Interviewer: What does the starting design look like on its target, the LPD29 domain-containing protein from Pokkaliibacter?

Target sequence: MNSLSPSTLSLMQNFHAEVRRLRDAAAYRHLHRSGSSDLYSSKLAAKNIRATLKHTFPAETFSVRMNGFIAITIRWESELSSNEVEACIAPFQMRAEQGNKSTPWQSVFGWVKTIALHREGCE

Starting minibinder: MRDERLERLFRRFERRFERRFERLRRRYPDEAELFDDDFYRSLYRSAFSDLIDAFLDGDEEAIEELLDQ

Folding the sequences together gives this model.
């Protein structure tokens, strides 16, 4: 049988080490870890986006809705800027440049292709 | 509805991807423990993102190529 190249093996081992670190990280106790049923990343991402927003902005109220399998819409009415909200949920959004760096995070906590931010009532 | 079509493509894609992943795992039995659910999800995420992009662009040729891999 074949063996993985040394470089491929190293990449896989580094991936697994980071997944282990993230799954055990106390800083993310408020987040749900992926299981075998979480192949469709948008559901897990939605749960964890809600948890992240509650953890980061506990006095605020957010609506987090899935729009099919590829999009999540976040709505809120407070003075929080879209930049503040985006910064805290950015790790869940797929981006070409972030994909490789975020792959262990998103494997553990979920991902979504598109996030729409709508600040209501003020603008 | 666009969601229904995407779900049909999704089911086709997942069945084919799962077969490809299992073939890859069987090719490297000494490292089979590295081909776990976490690694499966990371590869699936990357490949599925390409399928979503093709779907949103209306690129039917790209969709069929991705399903045939």
């Amino acid at each position: 049988m074949n063996s993985l190249s040394p470089s491929t093996l190293s990449l896989m081992q580094n991936f697994h080490a980071e997944v282990r670190r993230l799954r055990d990280a106390a800083a993310y106790r408020h987040l749900h870890r992926s299981g075998s049923s979480d192949l469709y990343s948008s559901k897990l991402a939605a749960k964890n986006i809600r948890a992240t927003l509650k953890h980061t902005f506990p006095a605020e109220t957010f609506s987090v809705r899935m729009n099919g399998f590829i999009a999540i819409t976040i709505r809120w009415e407070s003075e929080l800027s879209s930049n503040e909200v985006e910064a805290c949920i950015a790790p869940f959004q797929m981006r070409a440049e972030q994909g490789n760096k975020s792959t262990p995070w998103q494997s553990v906590f979920g991902w979504v292709k598109t996030i729409a931010l709508h600040r209501e009532g003020c603008e | 509805m666009r969601d229904e079509r995407l779900e049909r493509l999704f089911r086709r894609f997942e069945r084919r991807f799962e077969r490809r992943f299992e073939r890859l795992r069987r090719r490297y039995p000494d490292e089979a423990e590295l081909f776990d659910d976490d690694f499966y999800r990371s590869l699936y995420r990357s490949a599925f993102s390409d399928l979503i992009d093709a779907f949103l662009d209306g690129d039917e040729e790209a969709i069929e190529e991705l399903l045939d891999q």

Designer: Every structure and binding outcome here comes from computation, not experiment. The binder meets the target with two helices and the loop between them. In the loop, Y28, E31, L34 and F35 cover a patch around the target's L4, M12 and H16. Helix 2 runs across the target's F15, W111 and I70, with a salt bridge toward each end: binder D38 to target R23, and binder D53 to target K113. Helix 1 rests against the target's Y40 and F69.

Interviewer: What happens with E14M and S49L?

Designer: That design is predicted to bind more weakly than the start. In helix 1, E14 lies against the target's Y40, whereas methionine finds no steady partner. In helix 2, L49 reaches the target's N100 and W111 but cannot keep serine's hydrogen bond to the target's K113. Either loss could outweigh the new hydrogen bonds that appear elsewhere.

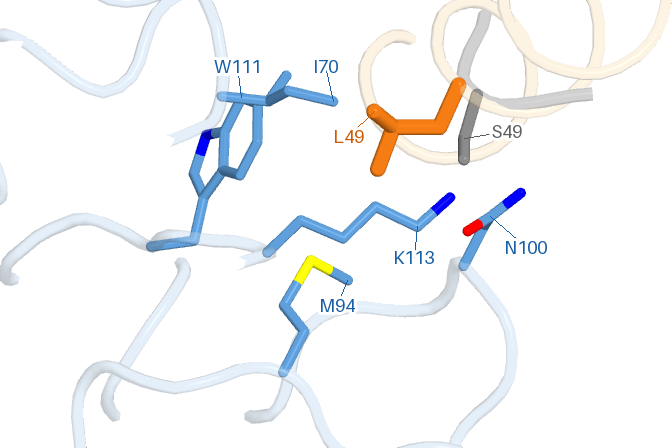
S49L near target M94, N100, W111 and K113, with the old binder laid onto the new pose, the old side chain gray, the new one orange and target residues blue. Here and below, any dashes link polar atoms that lie close in one sampled model; the text counts only contacts that most of the models share.

Interviewer: How about Y28K with L34Y, both in the loop?

Designer: Predicted binding is far weaker. In the start, Y28 lies along the target's N2, S3 and L4, while L34 sits against its M12 and H16. Lysine removes a broad ring and tyrosine may crowd the leucine's site, but the new design has no reliable pose to confirm either explanation.

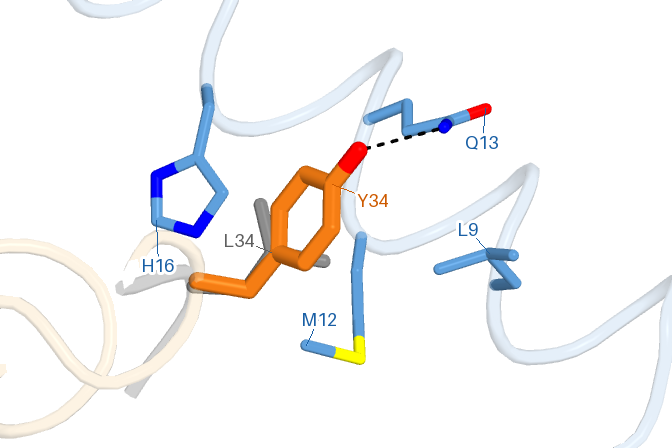
L34Y beside target L9, M12, Q13 and H16.

Interviewer: And E31K with L34F?

Designer: This pair is also predicted to bind much more weakly, and its placement is uncertain. E31 originally touches the target's L4, and lysine reverses its charge. Both aromatic replacements for L34 may be too bulky beside the target's M12 and H16, though neither comes alone.

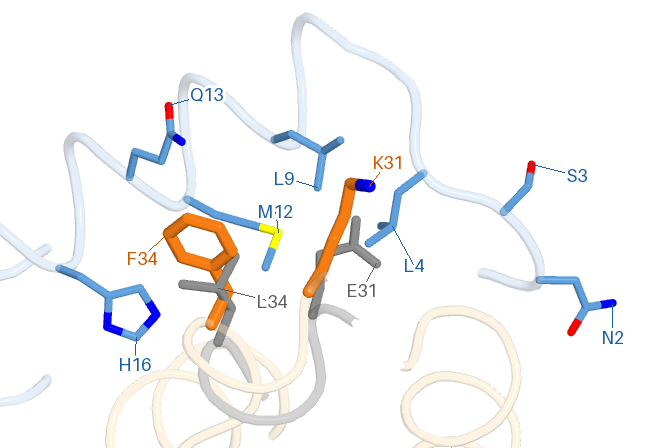
L34F and E31K with target L4, M12, H16 and their neighbours.

Interviewer: What do Y28Q and D38S do?

Designer: They weaken predicted binding sharply. D38, early in helix 2, touches the target's V19 and pairs with its R23, and serine has no charge to sustain that salt bridge. Glutamine meanwhile removes the ring lying along the target's N-terminus. Without a dependable pose, both remain possible causes.

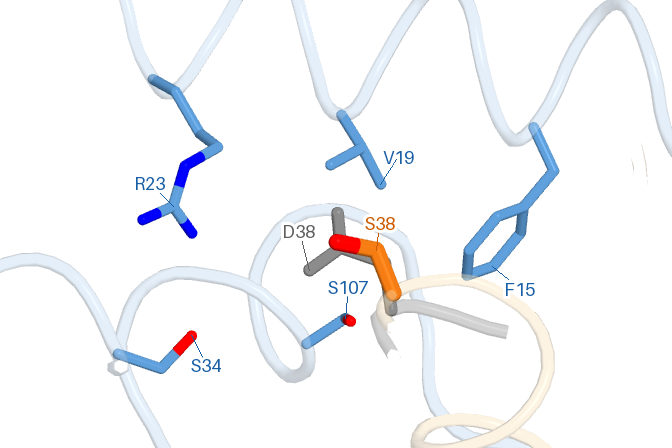
D38S among target F15, V19, R23, S34 and S107.

Interviewer: What about E31Y and F39A?

Designer: Again the design is predicted to bind far more weakly than the start, with no clear docking position. F39 normally nestles against the target's M12 and F15, so alanine probably leaves that nonpolar surface uncovered. A bulky tyrosine near the target's L4 may contribute too.

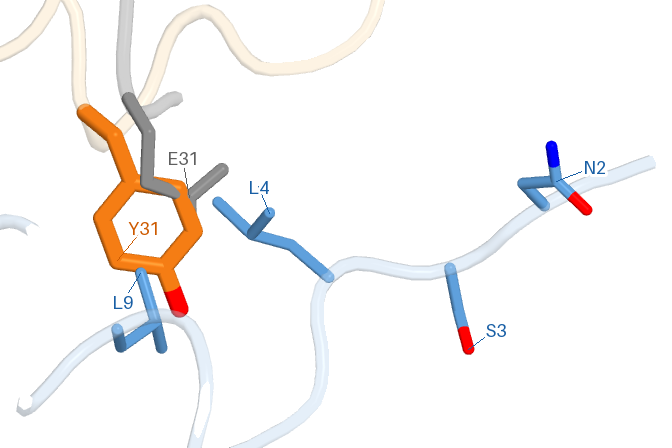
E31Y next to target N2, S3, L4 and L9.

Interviewer: How does D3E with S49N fare?

Designer: It is predicted to bind more tightly and becomes the current lead, so both substitutions carry forward. D3, in helix 1, has no steady contact, but glutamate, one carbon longer, reaches the target's G68 and F69 and hydrogen-bonds to the F69 backbone. N49 preserves serine's contact with target M94 and its hydrogen bond to target K113. The added reach is a plausible explanation, although the two effects cannot be separated.

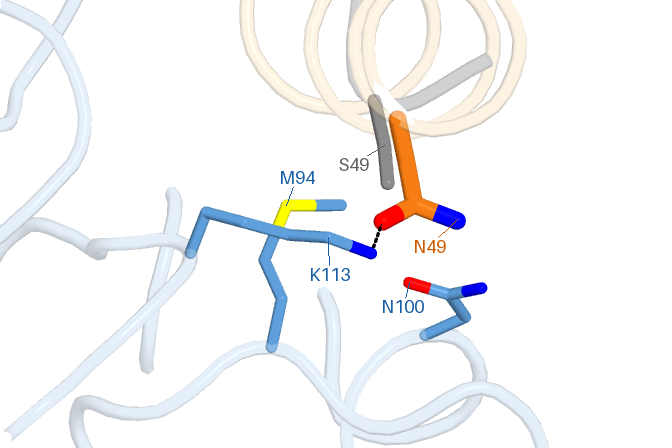
S49N with target M94, N100 and K113.

Interviewer: On that lead, what comes of F35D and Y44F?

Designer: Much weaker predicted binding, and no trustworthy pose. In the lead, the loop's F35 spans the target's L4 and M12, an oily site that should suit a charged aspartate poorly. Y44, in helix 2, meets the target's Y40. Phenylalanine removes only its hydroxyl, but I cannot assume that is harmless.

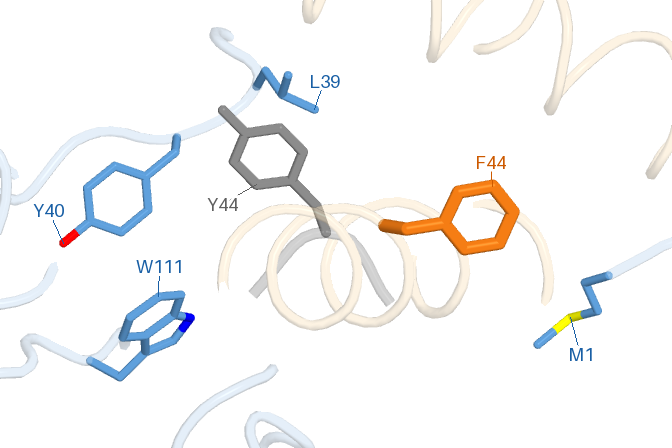
Y44F near target M1, L39, Y40 and W111.

Interviewer: And D37N with I52V, in helix 2?

Designer: The design is predicted to bind far more weakly than the current lead. Position 37 only grazes the target's S36 either way, and valine still meets the target's I70 and K113. Binder D38 loses contact with target F15, and binder R45 no longer rests against target T103, but these small changes do not readily explain so large a drop.

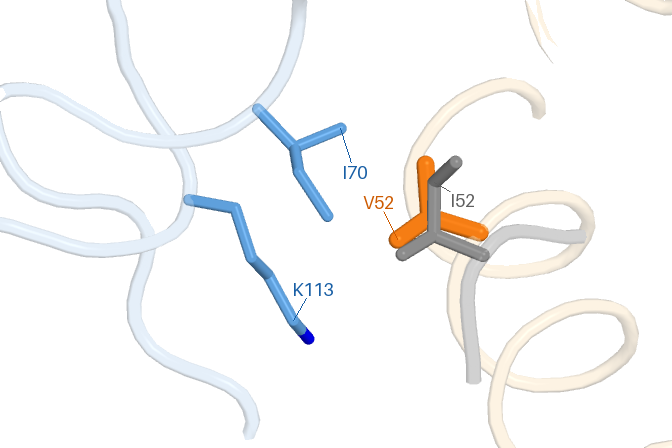
I52V beside target I70 and K113.

Interviewer: What follows from Y40K and F48L in the binder?

Designer: Binding is predicted to tighten, and both join the current lead. K40 keeps tyrosine's contact with target L39, presumably through its hydrocarbon stem. F48 touches the target's F69, I70 and W111, while L48 keeps W111 and meets the target's Y40 instead. Binder E18 and R41 also gain contact with target L39, although R41 loses a hydrogen bond to target S34. Shedding the rings may let the helices settle more snugly.

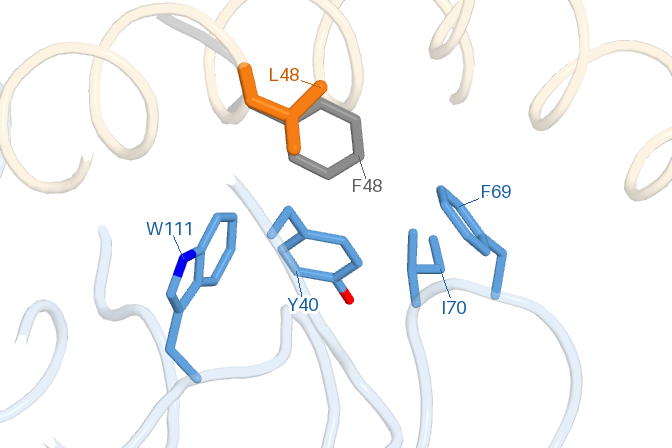
F48L among target Y40, F69, I70 and W111.

Interviewer: How do P29M and D53Y compare with that?

Designer: They give a design predicted to bind much more weakly. Methionine loses proline's contact with target M1 and may loosen the loop. Tyrosine still touches target K113 but cannot form aspartate's salt bridge. The whole pose shifts, and binder E3 and E18 lose their contacts with target F69 and L39.

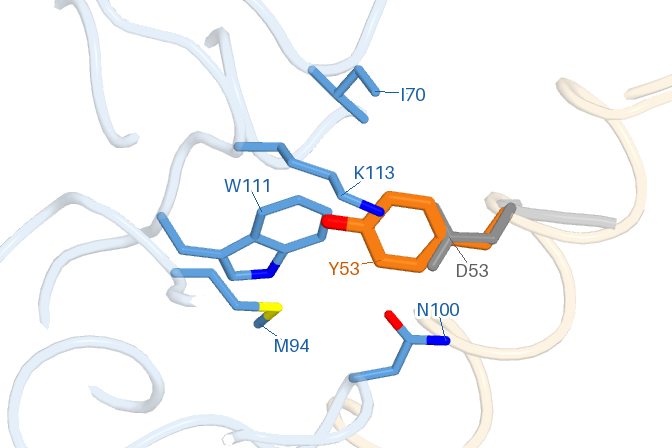
D53Y near target I70, N100 and K113, with the old binder laid onto the new pose.

Interviewer: What about K40T and S42A?

Designer: Far weaker binding is predicted. Threonine loses lysine's contact with target L39, perhaps because it is too short. Alanine still touches target F15 but lacks the hydroxyl through which S42 bonds to the backbone of target T103. Binder Y44 also parts from target Y40, so the cost may extend along the helix.

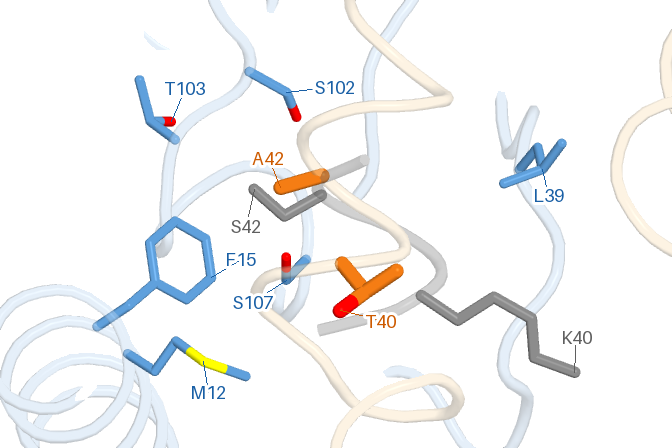
S42A and K40T with target F15, L39, S102 and T103.

Interviewer: And D36L with S42Q?

Designer: This one is predicted to bind much more weakly too, and cannot be placed with confidence. The loop's D36 only brushes target H16, whereas S42 fits between target F15 and T103. Glutamine may be too long there. Together with the alanine design, that suggests a need for a small hydrogen-bonding residue, though both carry a second substitution.

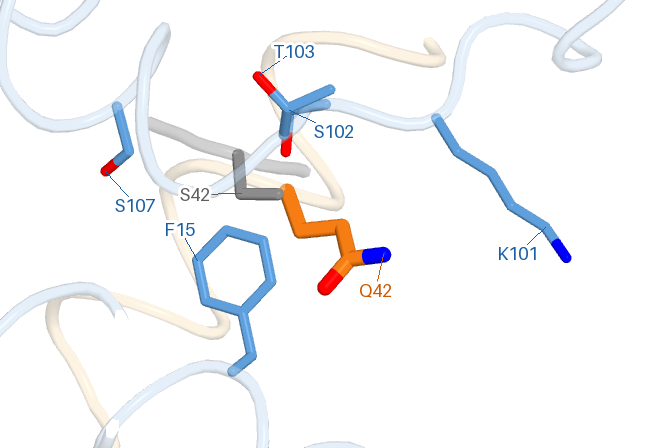
S42Q among target F15, K101, S102, T103 and S107.

Interviewer: What is the effect of F10D and D53A?

Designer: Predicted binding is about unchanged, and the current lead stays. F10, in helix 1, touches the target's Y40, F69 and I70, while aspartate keeps only F69. Alanine gives up the salt bridge to target K113. The contacts do not explain why this costs so little, but it cautions against blaming the earlier D53Y result on the salt bridge alone.

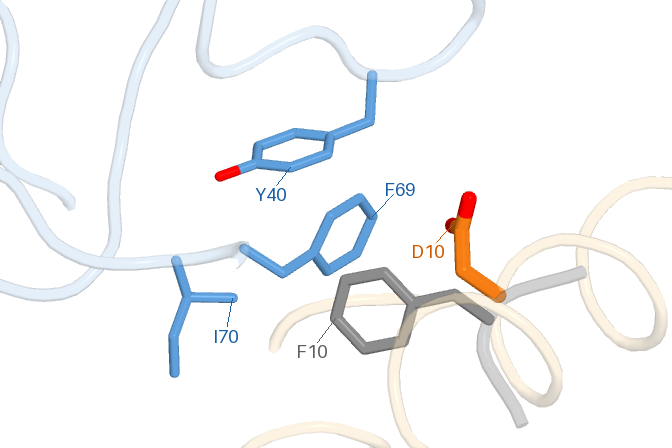
F10D beside target Y40, F69 and I70.

Interviewer: How about F17M with K40F?

Designer: The pair is predicted to bind more weakly. F17, in helix 1, has a faint contact with target L39 that methionine lacks, while F40 touches L39 as lysine does. Binder R41 regains its hydrogen bond to target S34, and binder R45 loses one to target Q98. No clear cause stands out.

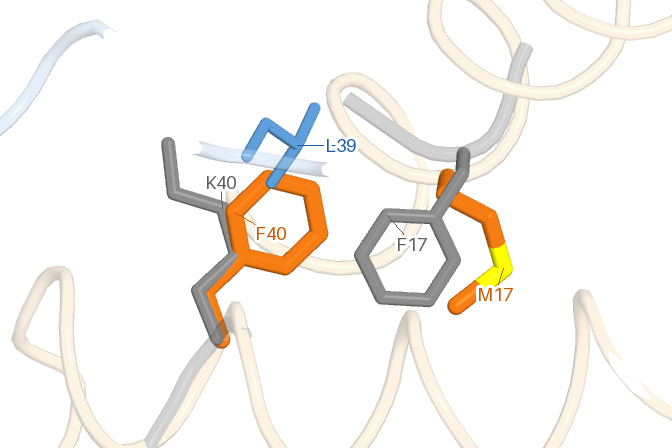
K40F and F17M around target L39.

Interviewer: What do E3R and E31D bring?

Designer: The design is predicted to bind about as tightly as the current lead, so neither is kept. Arginine merely skims target G68 and loses the backbone hydrogen bond to target F69. D31 still touches target L4, and binder F17 settles against target L39. Either the E3 bond matters little or other changes compensate.

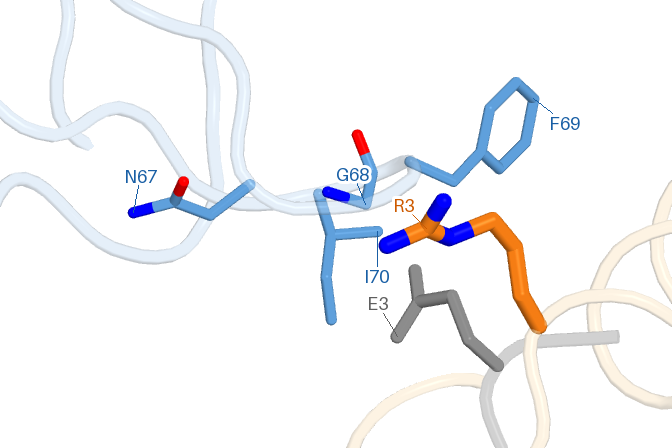
E3R near target N67, G68, F69 and I70.

Interviewer: And E7Q with R45Q?

Designer: This design is predicted to bind more tightly, and both substitutions are kept. Q7 touches target F69 just as glutamate does. The long R45 hydrogen-bonds to the target's Q98, T103 and Q106 and the backbone of its G99 and K101. The shorter Q45 bonds instead to target S102 and the Q106 backbone, staying against W111. Binder S42 and S46 also gain hydrogen bonds to target S102, and binder R41 to target S107. Glutamine may let this target loop engage more of helix 2, though removing the charge at position 7 could also help.

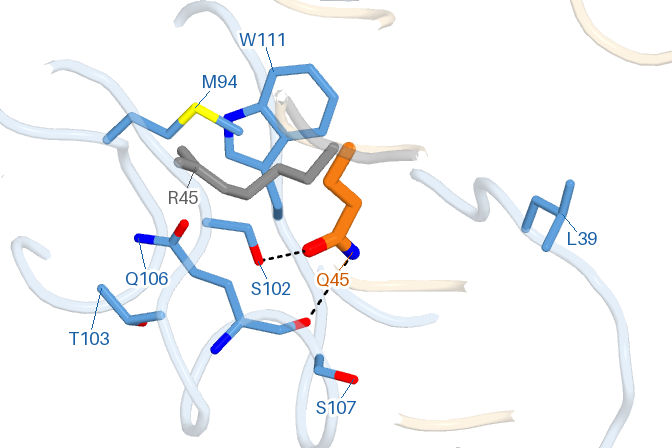
R45Q among target M94, S102, T103, Q106, S107 and W111.

Interviewer: Which design is best overall?

Designer: That one, carrying D3E, E7Q, Y40K, R45Q, F48L and S49N. It has a confidently modelled interface and is predicted to bind far more tightly than the start.

Final sequence: MREERLQRLFRRFERRFERRFERLRRRYPDEAELFDDDFKRSLYQSALNDLIDAFLDGDEEAIEELLDQ

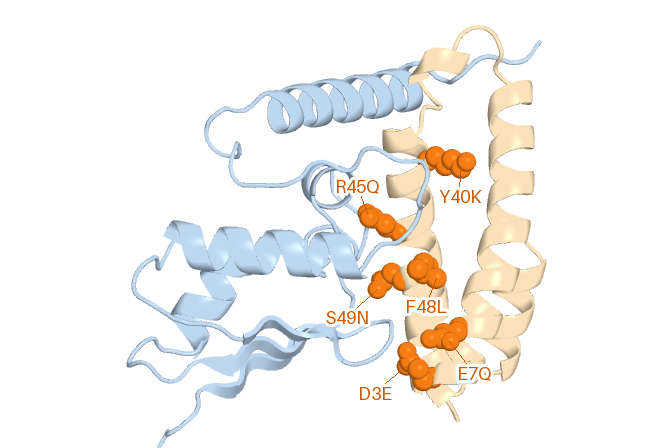
The whole final complex, with the target pale blue, the binder pale orange and side chains that differ from the start as orange spheres.

Interviewer: So what does this target want from a binder?

Designer: The substitutions come in pairs, so each preference is an inference. The predictions favor nonpolar cover for the target's L4, M12 and F15, supplied by binder Y28, L34, F35 and F39, with an acidic D38 facing target R23. Along helix 2, they favor a small hydroxyl at 42, glutamine at 45 beside target S102, and a hydrogen-bond partner for target K113 at 49. Lysine at 40, leucine at 48 and isoleucine at 52 suit the target's L39, W111 and I70, respectively.

Binder positions 3 and 10 look more forgiving, as does 53 when its replacement is small. The predictions argue against aromatic bulk at 34, a charge at 35, stripping the rings from 28 or 39, and either shrinking or lengthening S42.